# A nanobody against an Rv2179c-like protein, edit by edit

The binder covers a mostly helical patch of its target, along with parts of the neighbouring loops. The target is a bacterial 3'-5' exoribonuclease Rv2179c-like domain-containing protein, possibly just one domain of it, and the binder is a 119-residue nanobody. All structures and outcomes here are computed predictions, not laboratory measurements.

Target sequence: MAERIYVVTDIEVDGFVPGAHSMLALASVAVTGSGRQVSEFEAVLERLPGAQPNPATWSWWLSQPPEVLAASTEGARPVPEVMAEFVGWVQGLGEERELVASPLGFDGTYVDHYLRRFTAYGLAQGPDETDRLFHGAGLCLKSLACGLVGGDPATFSVHDLPSEWFGQVEHTHRAIDDARGYAHLLVEVLRRSRDRAGTS

Starting binder: EVQLVESGGGVVQPGGSLRLSCAASGFNIGKFFMYWYRQAAGIERELIASIGDWGDTLYVDSVKGRFTISRDNSENTMYLQMNSLRAEDTGLYYCATARLIRLTFQTVWGQGTLVTVSS

Co-folded model of the target and the binder:
Amino acid sequence: MAERIYVVTDIEVDGFVPGAHSMLALASVAVTGSGRQVSEFEAVLERLPGAQPNPATWSWWLSQPPEVLAASTEGARPVPEVMAEFVGWVQGLGEERELVASPLGFDGTYVDHYLRRFTAYGLAQGPDETDRLFHGAGLCLKSLACGLVGGDPATFSVHDLPSEWFGQVEHTHRAIDDARGYAHLLVEVLRRSRDRAGTS
Amino acid sequence: EVQLVESGGGVVQPGGSLRLSCAASGFNIGKFFMYWYRQAAGIERELIASIGDWGDTLYVDSVKGRFTISRDNSENTMYLQMNSLRAEDTGLYYCATARLIRLTFQTVWGQGTLVTVSS
């Protein structure tokens, strides 16, 4: 069976409604379930034409030190170019690929919107779309971790988990920092899930 | 070398106007977010206005409608037009941007220009 590659993804945004607001940065870390790191993708994107930032979100960004905003805005590239590169990068990974995010409902919705709008692909593709970018509709790391630890879905936060489950994360203000942390968390969660199942 | 040099400060009466300039060297200001900060005596620097790489602007409430940030890419210079000046606008005015230095973004500041609003 082909080894599954998890594309652990984090984004930065200027608002919470895809299309009305823009994704500013996209970062992904490709890992196997055993923890082998395969590759990374990182890009800063220009805002969508005609979109405007959510005012409260944009005020928050502009209230931060300039270097925080710069990490998600400097070197921004045209959206169609970045999304084509992301597709090519994902296609260059193994044959079994799945998007992972925390929570999937936010990051996955943004990524799906950009894929559908600017490429021939999507996150959740229908059965008649035989050329698939991902082999699954995505995996929610928050939900998986919550189930593992017996958490209450109403109040659970992955950030209440031990910091060592996130590995050694650099703090450079870039989305790739969080994606790297979530990749370590995914591997830890999968390992612990196997151990709880007694599959040894 | 990246440098920012502010000018145009001075003494003005309440209700008056000043135009500040921030001349940049070592980079093209049209590709970066640029910022104006001010610092009153004994207080930390506070953001007052910013302009993005698309020309989008933000102002804090205390200056909105009175101050206008702009830039001229051909002169590599950012401006702050300050109208309807008040005593509380007195302070050192700094321009700023973030630059990638040794794999981290760090804020680059000018030396500041003094604005004094006195009756």

Numbering runs sequentially along each chain and follows no antibody scheme. Each mutant is made from the incumbent, the best design so far.

## 1. F105->I

Q: Is F105->I in CDR3 predicted to be beneficial, detrimental or neutral?

A: Beneficial. The starting design has no reliable placement on the target, whereas the mutant settles with I105 against target E67, A70, A71 and E74. A compact, branched side chain probably fits over the two helical alanines more easily than a phenyl ring does. This mutant becomes the incumbent.

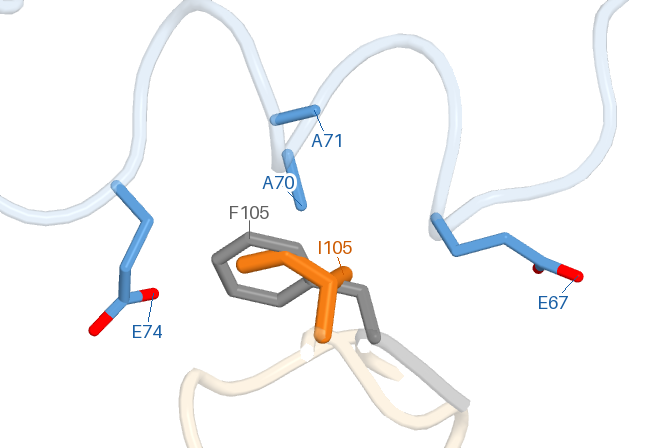
F105->I beside target E67, A70, A71 and E74, with the old side chain gray, the new one orange and target residues blue. Only one of the repeated predictions is pictured each time, with dashes for its possible hydrogen bonds; the text goes by what most predictions agree on, which may be fewer bonds.

## 2. G52->S

Q: Tag the G52->S mutant, edited in CDR2: better, worse or tie?

A: Far worse, by prediction. Binder G52 makes no consistent contact with the target, yet with serine the complex cannot be modelled reliably. The contacts do not explain this, though the loop may need glycine's small size or backbone freedom. The glycine stays.

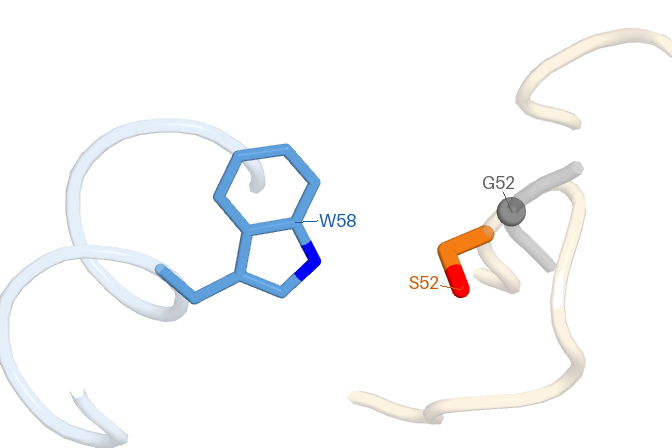
G52->S, shown with target W58.

## 3. D53->W and T107->H

Q: Judge D53->W in CDR2 with T107->H in CDR3: does predicted binding climb, drop or hold?

A: It drops sharply. In the incumbent, D53 forms a salt bridge with target R47, while T107 rests on target P66 and hydrogen-bonds to target E67. The mutant has no dependable binding position. Lost charge pairing or added bulk could be responsible, but the edits cannot be judged separately. Neither is kept.

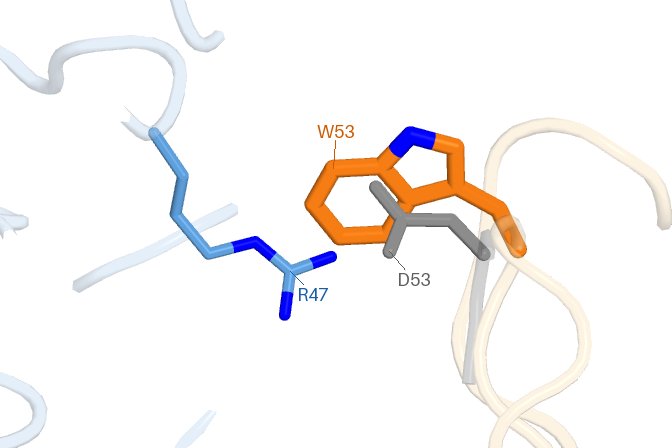
D53->W near target R47, with the mutant laid onto the incumbent's pose.

## 4. L58->S and R99->K

Q: How would predicted binding shift if the binder took on L58->S in CDR2 and R99->K in CDR3?

A: It would likely weaken greatly. Binder L58 lies against target S59 and L62, and binder R99 forms a salt bridge with target E74. After the edits, the docking becomes uncertain. Serine offers less nonpolar surface, while lysine keeps the charge but changes its reach and geometry. Either could matter, and the incumbent stands.

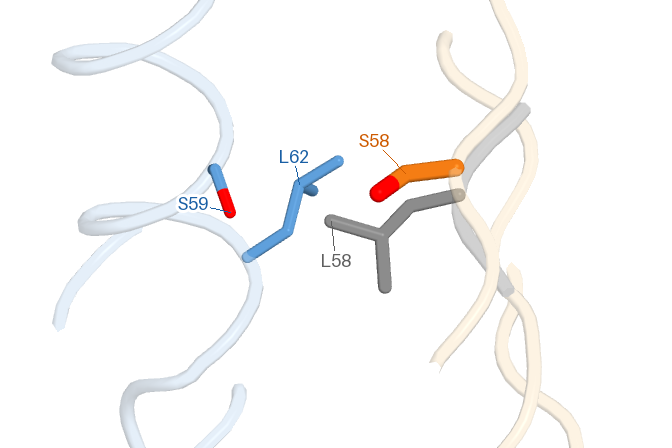
L58->S beside target S59 and L62.

## 5. R99->L

Q: What does R99->L alone do to predicted recognition of the target?

A: Recognition worsens markedly. Leucine cannot make the salt bridge that this CDR3 arginine forms with target E74, and no convincing complex emerges. In this background, the edit probably leaves the glutamate without a positive partner. The incumbent is unchanged.

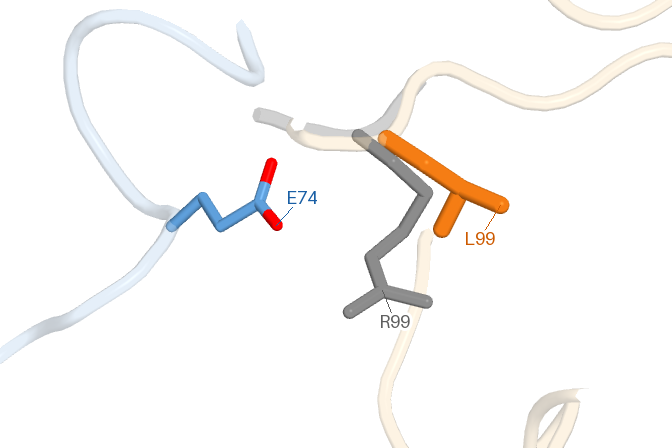
R99->L beside target E74.

## 6. Y35->R

Q: Give me a call on Y35->R in CDR1: keep, cut or indifferent?

A: Cut; predicted binding is much worse. Binder Y35 sits against target P66, and with arginine the binder finds no clear placement. Aromatic rings pack well on proline, so a flexible, charged side chain is probably a poor substitute.

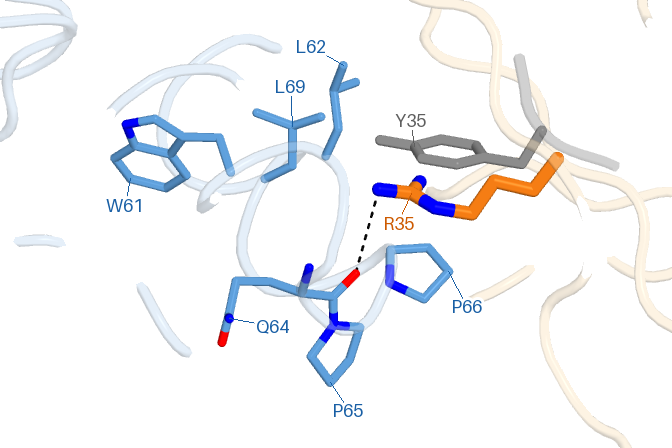
Y35->R among target W61, L62, Q64, P65, P66 and L69.

## 7. T107->Y

Q: Choose one label for T107->Y in CDR3: beneficial, detrimental or neutral?

A: Strongly detrimental, as modelled. Threonine both touches target P66 and hydrogen-bonds to target E67, whereas the tyrosine mutant has no trustworthy pose. Tyrosine also carries a hydroxyl, but at the end of a large ring that may not fit here. The threonine stays.

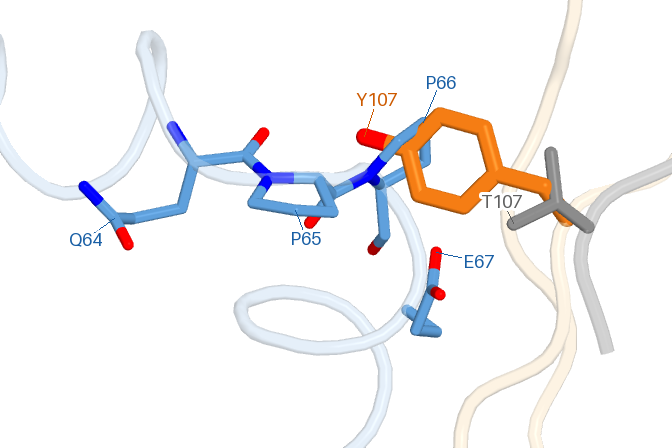
T107->Y near target Q64, P65, P66 and E67, with the mutant laid onto the incumbent's pose.

## 8. L58->Y

Q: Which tag fits the L58->Y mutant, edited in CDR2: better, worse or tie?

A: Far better, by prediction. Leucine contacts target S59 and L62, while tyrosine contacts target L62 and S63. Binder S50 stops packing against target L62, but the design gains overall. A broad, flat ring plausibly covers this end of the helix more effectively. This mutant becomes the incumbent.

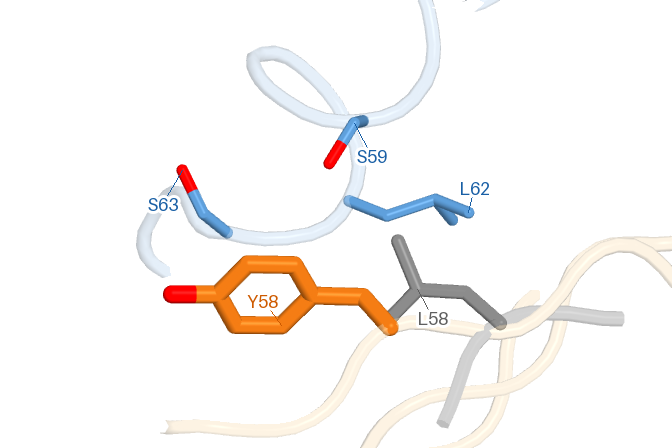
L58->Y beside target S59, L62 and S63.

## 9. T107->D

Q: Judge T107->D in CDR3: does predicted binding climb, drop or hold?

A: It drops steeply. Threonine's contacts with target P66 and E67 give way to an unresolved binding mode. Aspartate is similar in size, but it lacks the methyl group and brings a negative charge near target E67, which probably repels it. The edit is discarded.

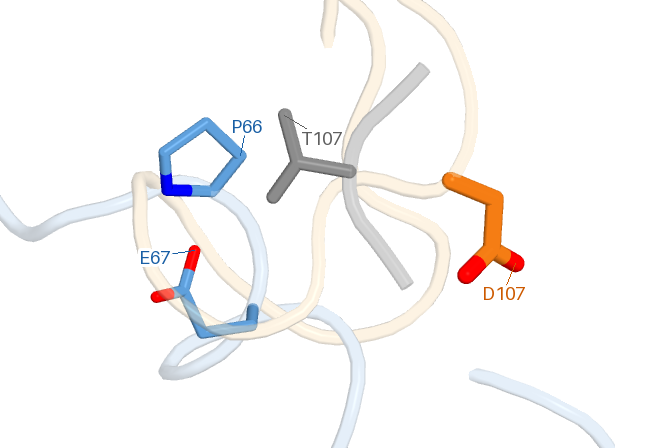
T107->D near target P66 and E67, with the mutant laid onto the incumbent's pose.

## 10. Y58->F

Q: How would predicted binding shift with Y58->F in CDR2?

A: It would probably stay about the same. Phenylalanine lies against target L62 and S63 just as tyrosine does, which suggests that the ring matters and the hydroxyl adds little. The incumbent keeps Y58.

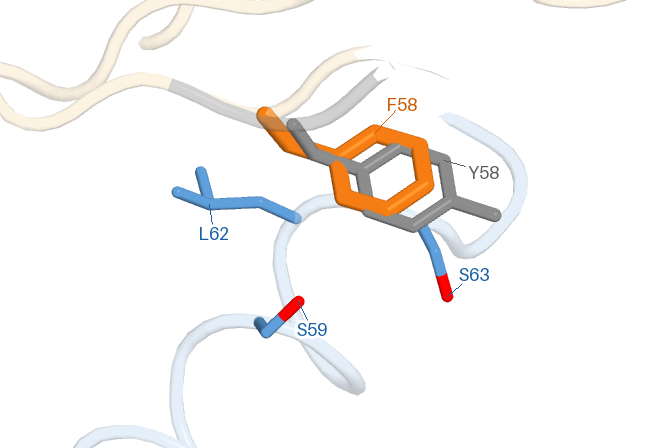
Y58->F beside target S59, L62 and S63.

## 11. D53->A and W54->E

Q: What do D53->A and W54->E, both in CDR2, do to predicted recognition?

A: Recognition worsens greatly. Binder D53 pairs with target R47, and binder W54 rests on target R47 and P53. The mutant cannot be placed with confidence. Offering a negative charge one position along apparently fails to replace the salt bridge and aromatic packing, although neither edit can be blamed alone. Both are discarded.

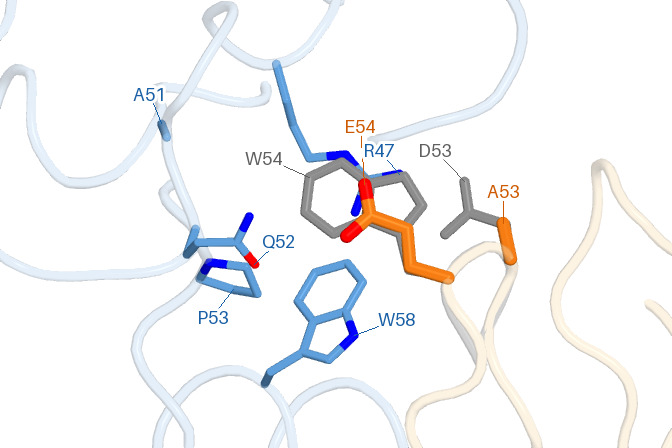
D53->A and W54->E near target R47, A51, Q52, P53 and W58, with the mutant laid onto the incumbent's pose.

## 12. F32->K and R99->L

Q: Make a call on F32->K in CDR1 with R99->L in CDR3: keep, cut or indifferent?

A: Keep; predicted binding improves. In the incumbent, F32 leans on target E74 while R99 supplies the salt bridge. In the mutant, K32 makes that bridge and L99 only grazes the glutamate. Binder F33 also gains contact with target L62.

R99->L fares badly alone in mutant 5, so the likely reading is that lysine takes over the charge pairing. F32->K is not tested alone, however, and the background now includes binder Y58. The gain belongs to the pair, and both edits enter the incumbent.

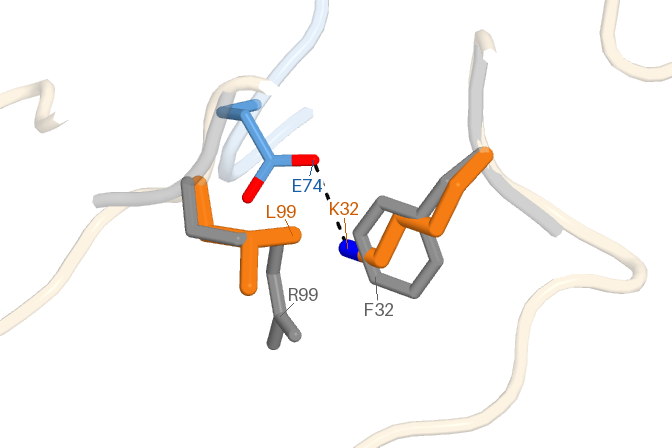
F32->K and R99->L around target E74.

## 13. K32->T and L100->V

Q: Choose one label for K32->T in CDR1 with L100->V in CDR3: beneficial, detrimental or neutral?

A: Detrimental, as modelled. The salt bridge from binder K32 to target E74 disappears, and threonine makes no lasting contact. Binder V100 still touches that glutamate but lacks the backbone hydrogen bond that L100 makes to it.

Elsewhere, binder F33 loses target L62, binder I105 loses target E74, and binder D53 loses its bridge to target R47. A looser hold on the glutamate may unsettle the wider interface, though each edit's share is unknown. The incumbent stands.

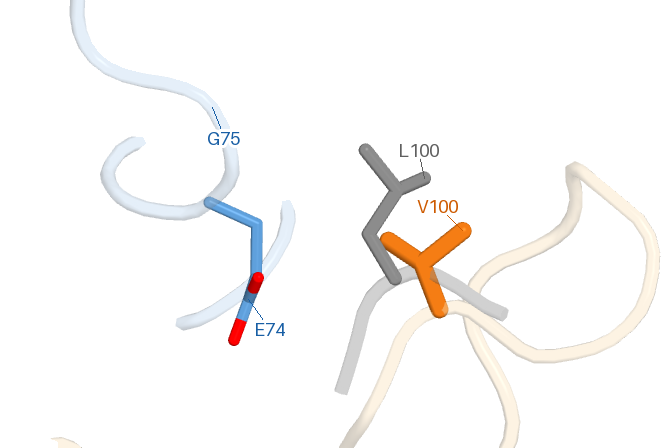
L100->V beside target E74 and G75.

## 14. F33->H

Q: Tag the F33->H mutant, edited in CDR1: better, worse or tie?

A: Roughly a tie, by prediction. Binder F33 nestles against target W58, L62, L69 and T73. Histidine keeps the packing on target W58 and L69, gives up target L62 and hydrogen-bonds to target T73. The polar bond may offset the lost packing. The incumbent retains F33.

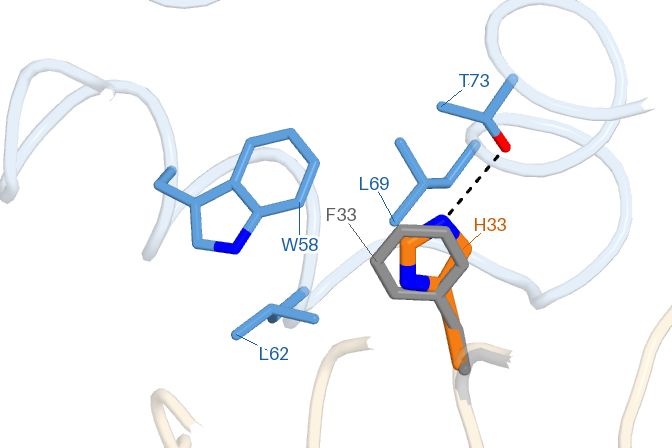
F33->H among target W58, L62, L69 and T73.

## 15. A98->F and L100->R

Q: Judge A98->F with L100->R, both in CDR3: does predicted binding climb, drop or hold?

A: It drops a long way. Binder A98 touches target P66, and binder L100 holds target E74 through packing and a backbone hydrogen bond. The mutant has no well-defined pose. Phenylalanine may crowd the proline, or arginine may disturb the loop despite its complementary charge. Neither edit is kept.

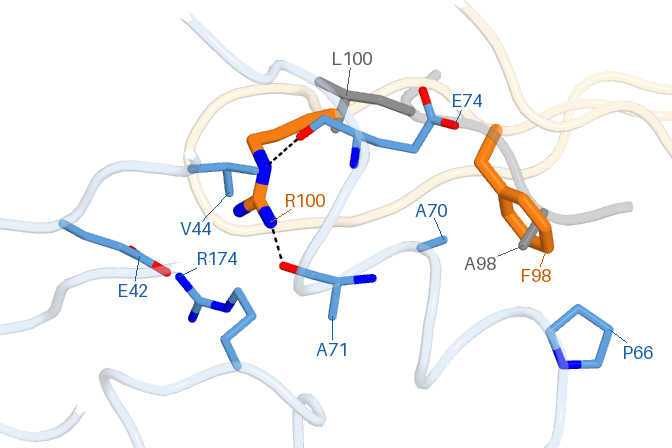
A98->F and L100->R, shown with target residues including P66, A70, A71 and E74.

## 16. I105->N

Q: How would predicted binding shift if the binder took on I105->N in CDR3?

A: It would likely weaken severely. Isoleucine spans target E67, A70, A71 and E74, while asparagine reaches only E67 and A70. Binder L100 also loses its packing and backbone hydrogen bond to target E74, and binder W54 parts from target P53. A polar amide probably suits this alanine surface poorly. The isoleucine stays.

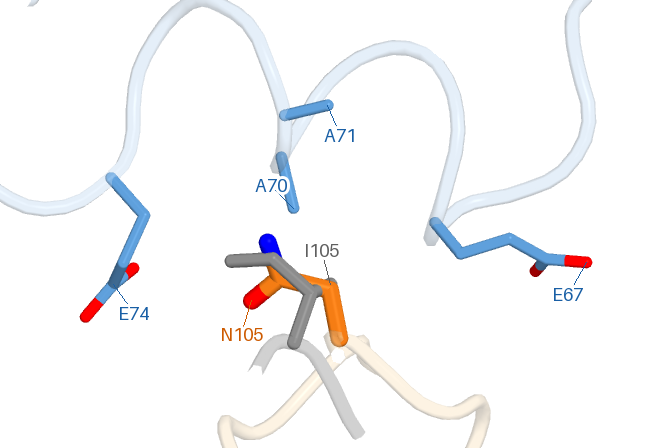
I105->N beside target E67, A70, A71 and E74.

## The best design

Mutant 12 ranks highest, carrying F105->I, L58->Y, F32->K and R99->L. It is predicted to be far better than the start, and its interface is modelled with confidence.

Final binder: EVQLVESGGGVVQPGGSLRLSCAASGFNIGKKFMYWYRQAAGIERELIASIGDWGDTYYVDSVKGRFTISRDNSENTMYLQMNSLRAEDTGLYYCATALLIRLTIQTVWGQGTLVTVSS

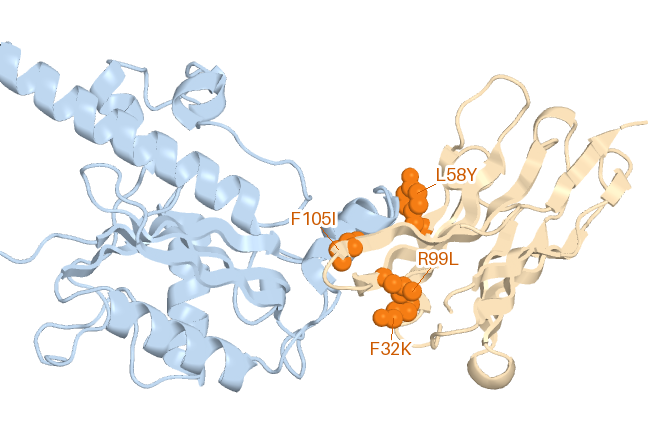
The whole final complex, with the target pale blue, the binder pale orange and side chains that differ from the start as orange spheres.

## What this target wants

Along the target's helices, the predictions favor a branched aliphatic residue at binder 105, over target A70 and A71, and an aromatic ring at binder 58, over target L62 and S63. Tyrosine and phenylalanine serve about equally at 58, as do phenylalanine and histidine at binder 33, beside target W58 and L69.

They also favor pairing the target's charges, with packing alongside. Target E74 takes a positive partner, best supplied here by binder K32 in combination with L99, while binder L100 adds packing and a backbone hydrogen bond. Target R47 meets the binder's acidic D53 and aromatic W54, though these are only tested in paired edits.

Around target P66, the favored binder has aromatic Y35, framework Y37, small A98 and T107, which also hydrogen-bonds to target E67.

The predictions argue against leaving target E74 unpaired. On the binder, they disfavor serine at 52, arginine at 35, phenylalanine or asparagine at 105, and a bulky or acidic side chain at 107.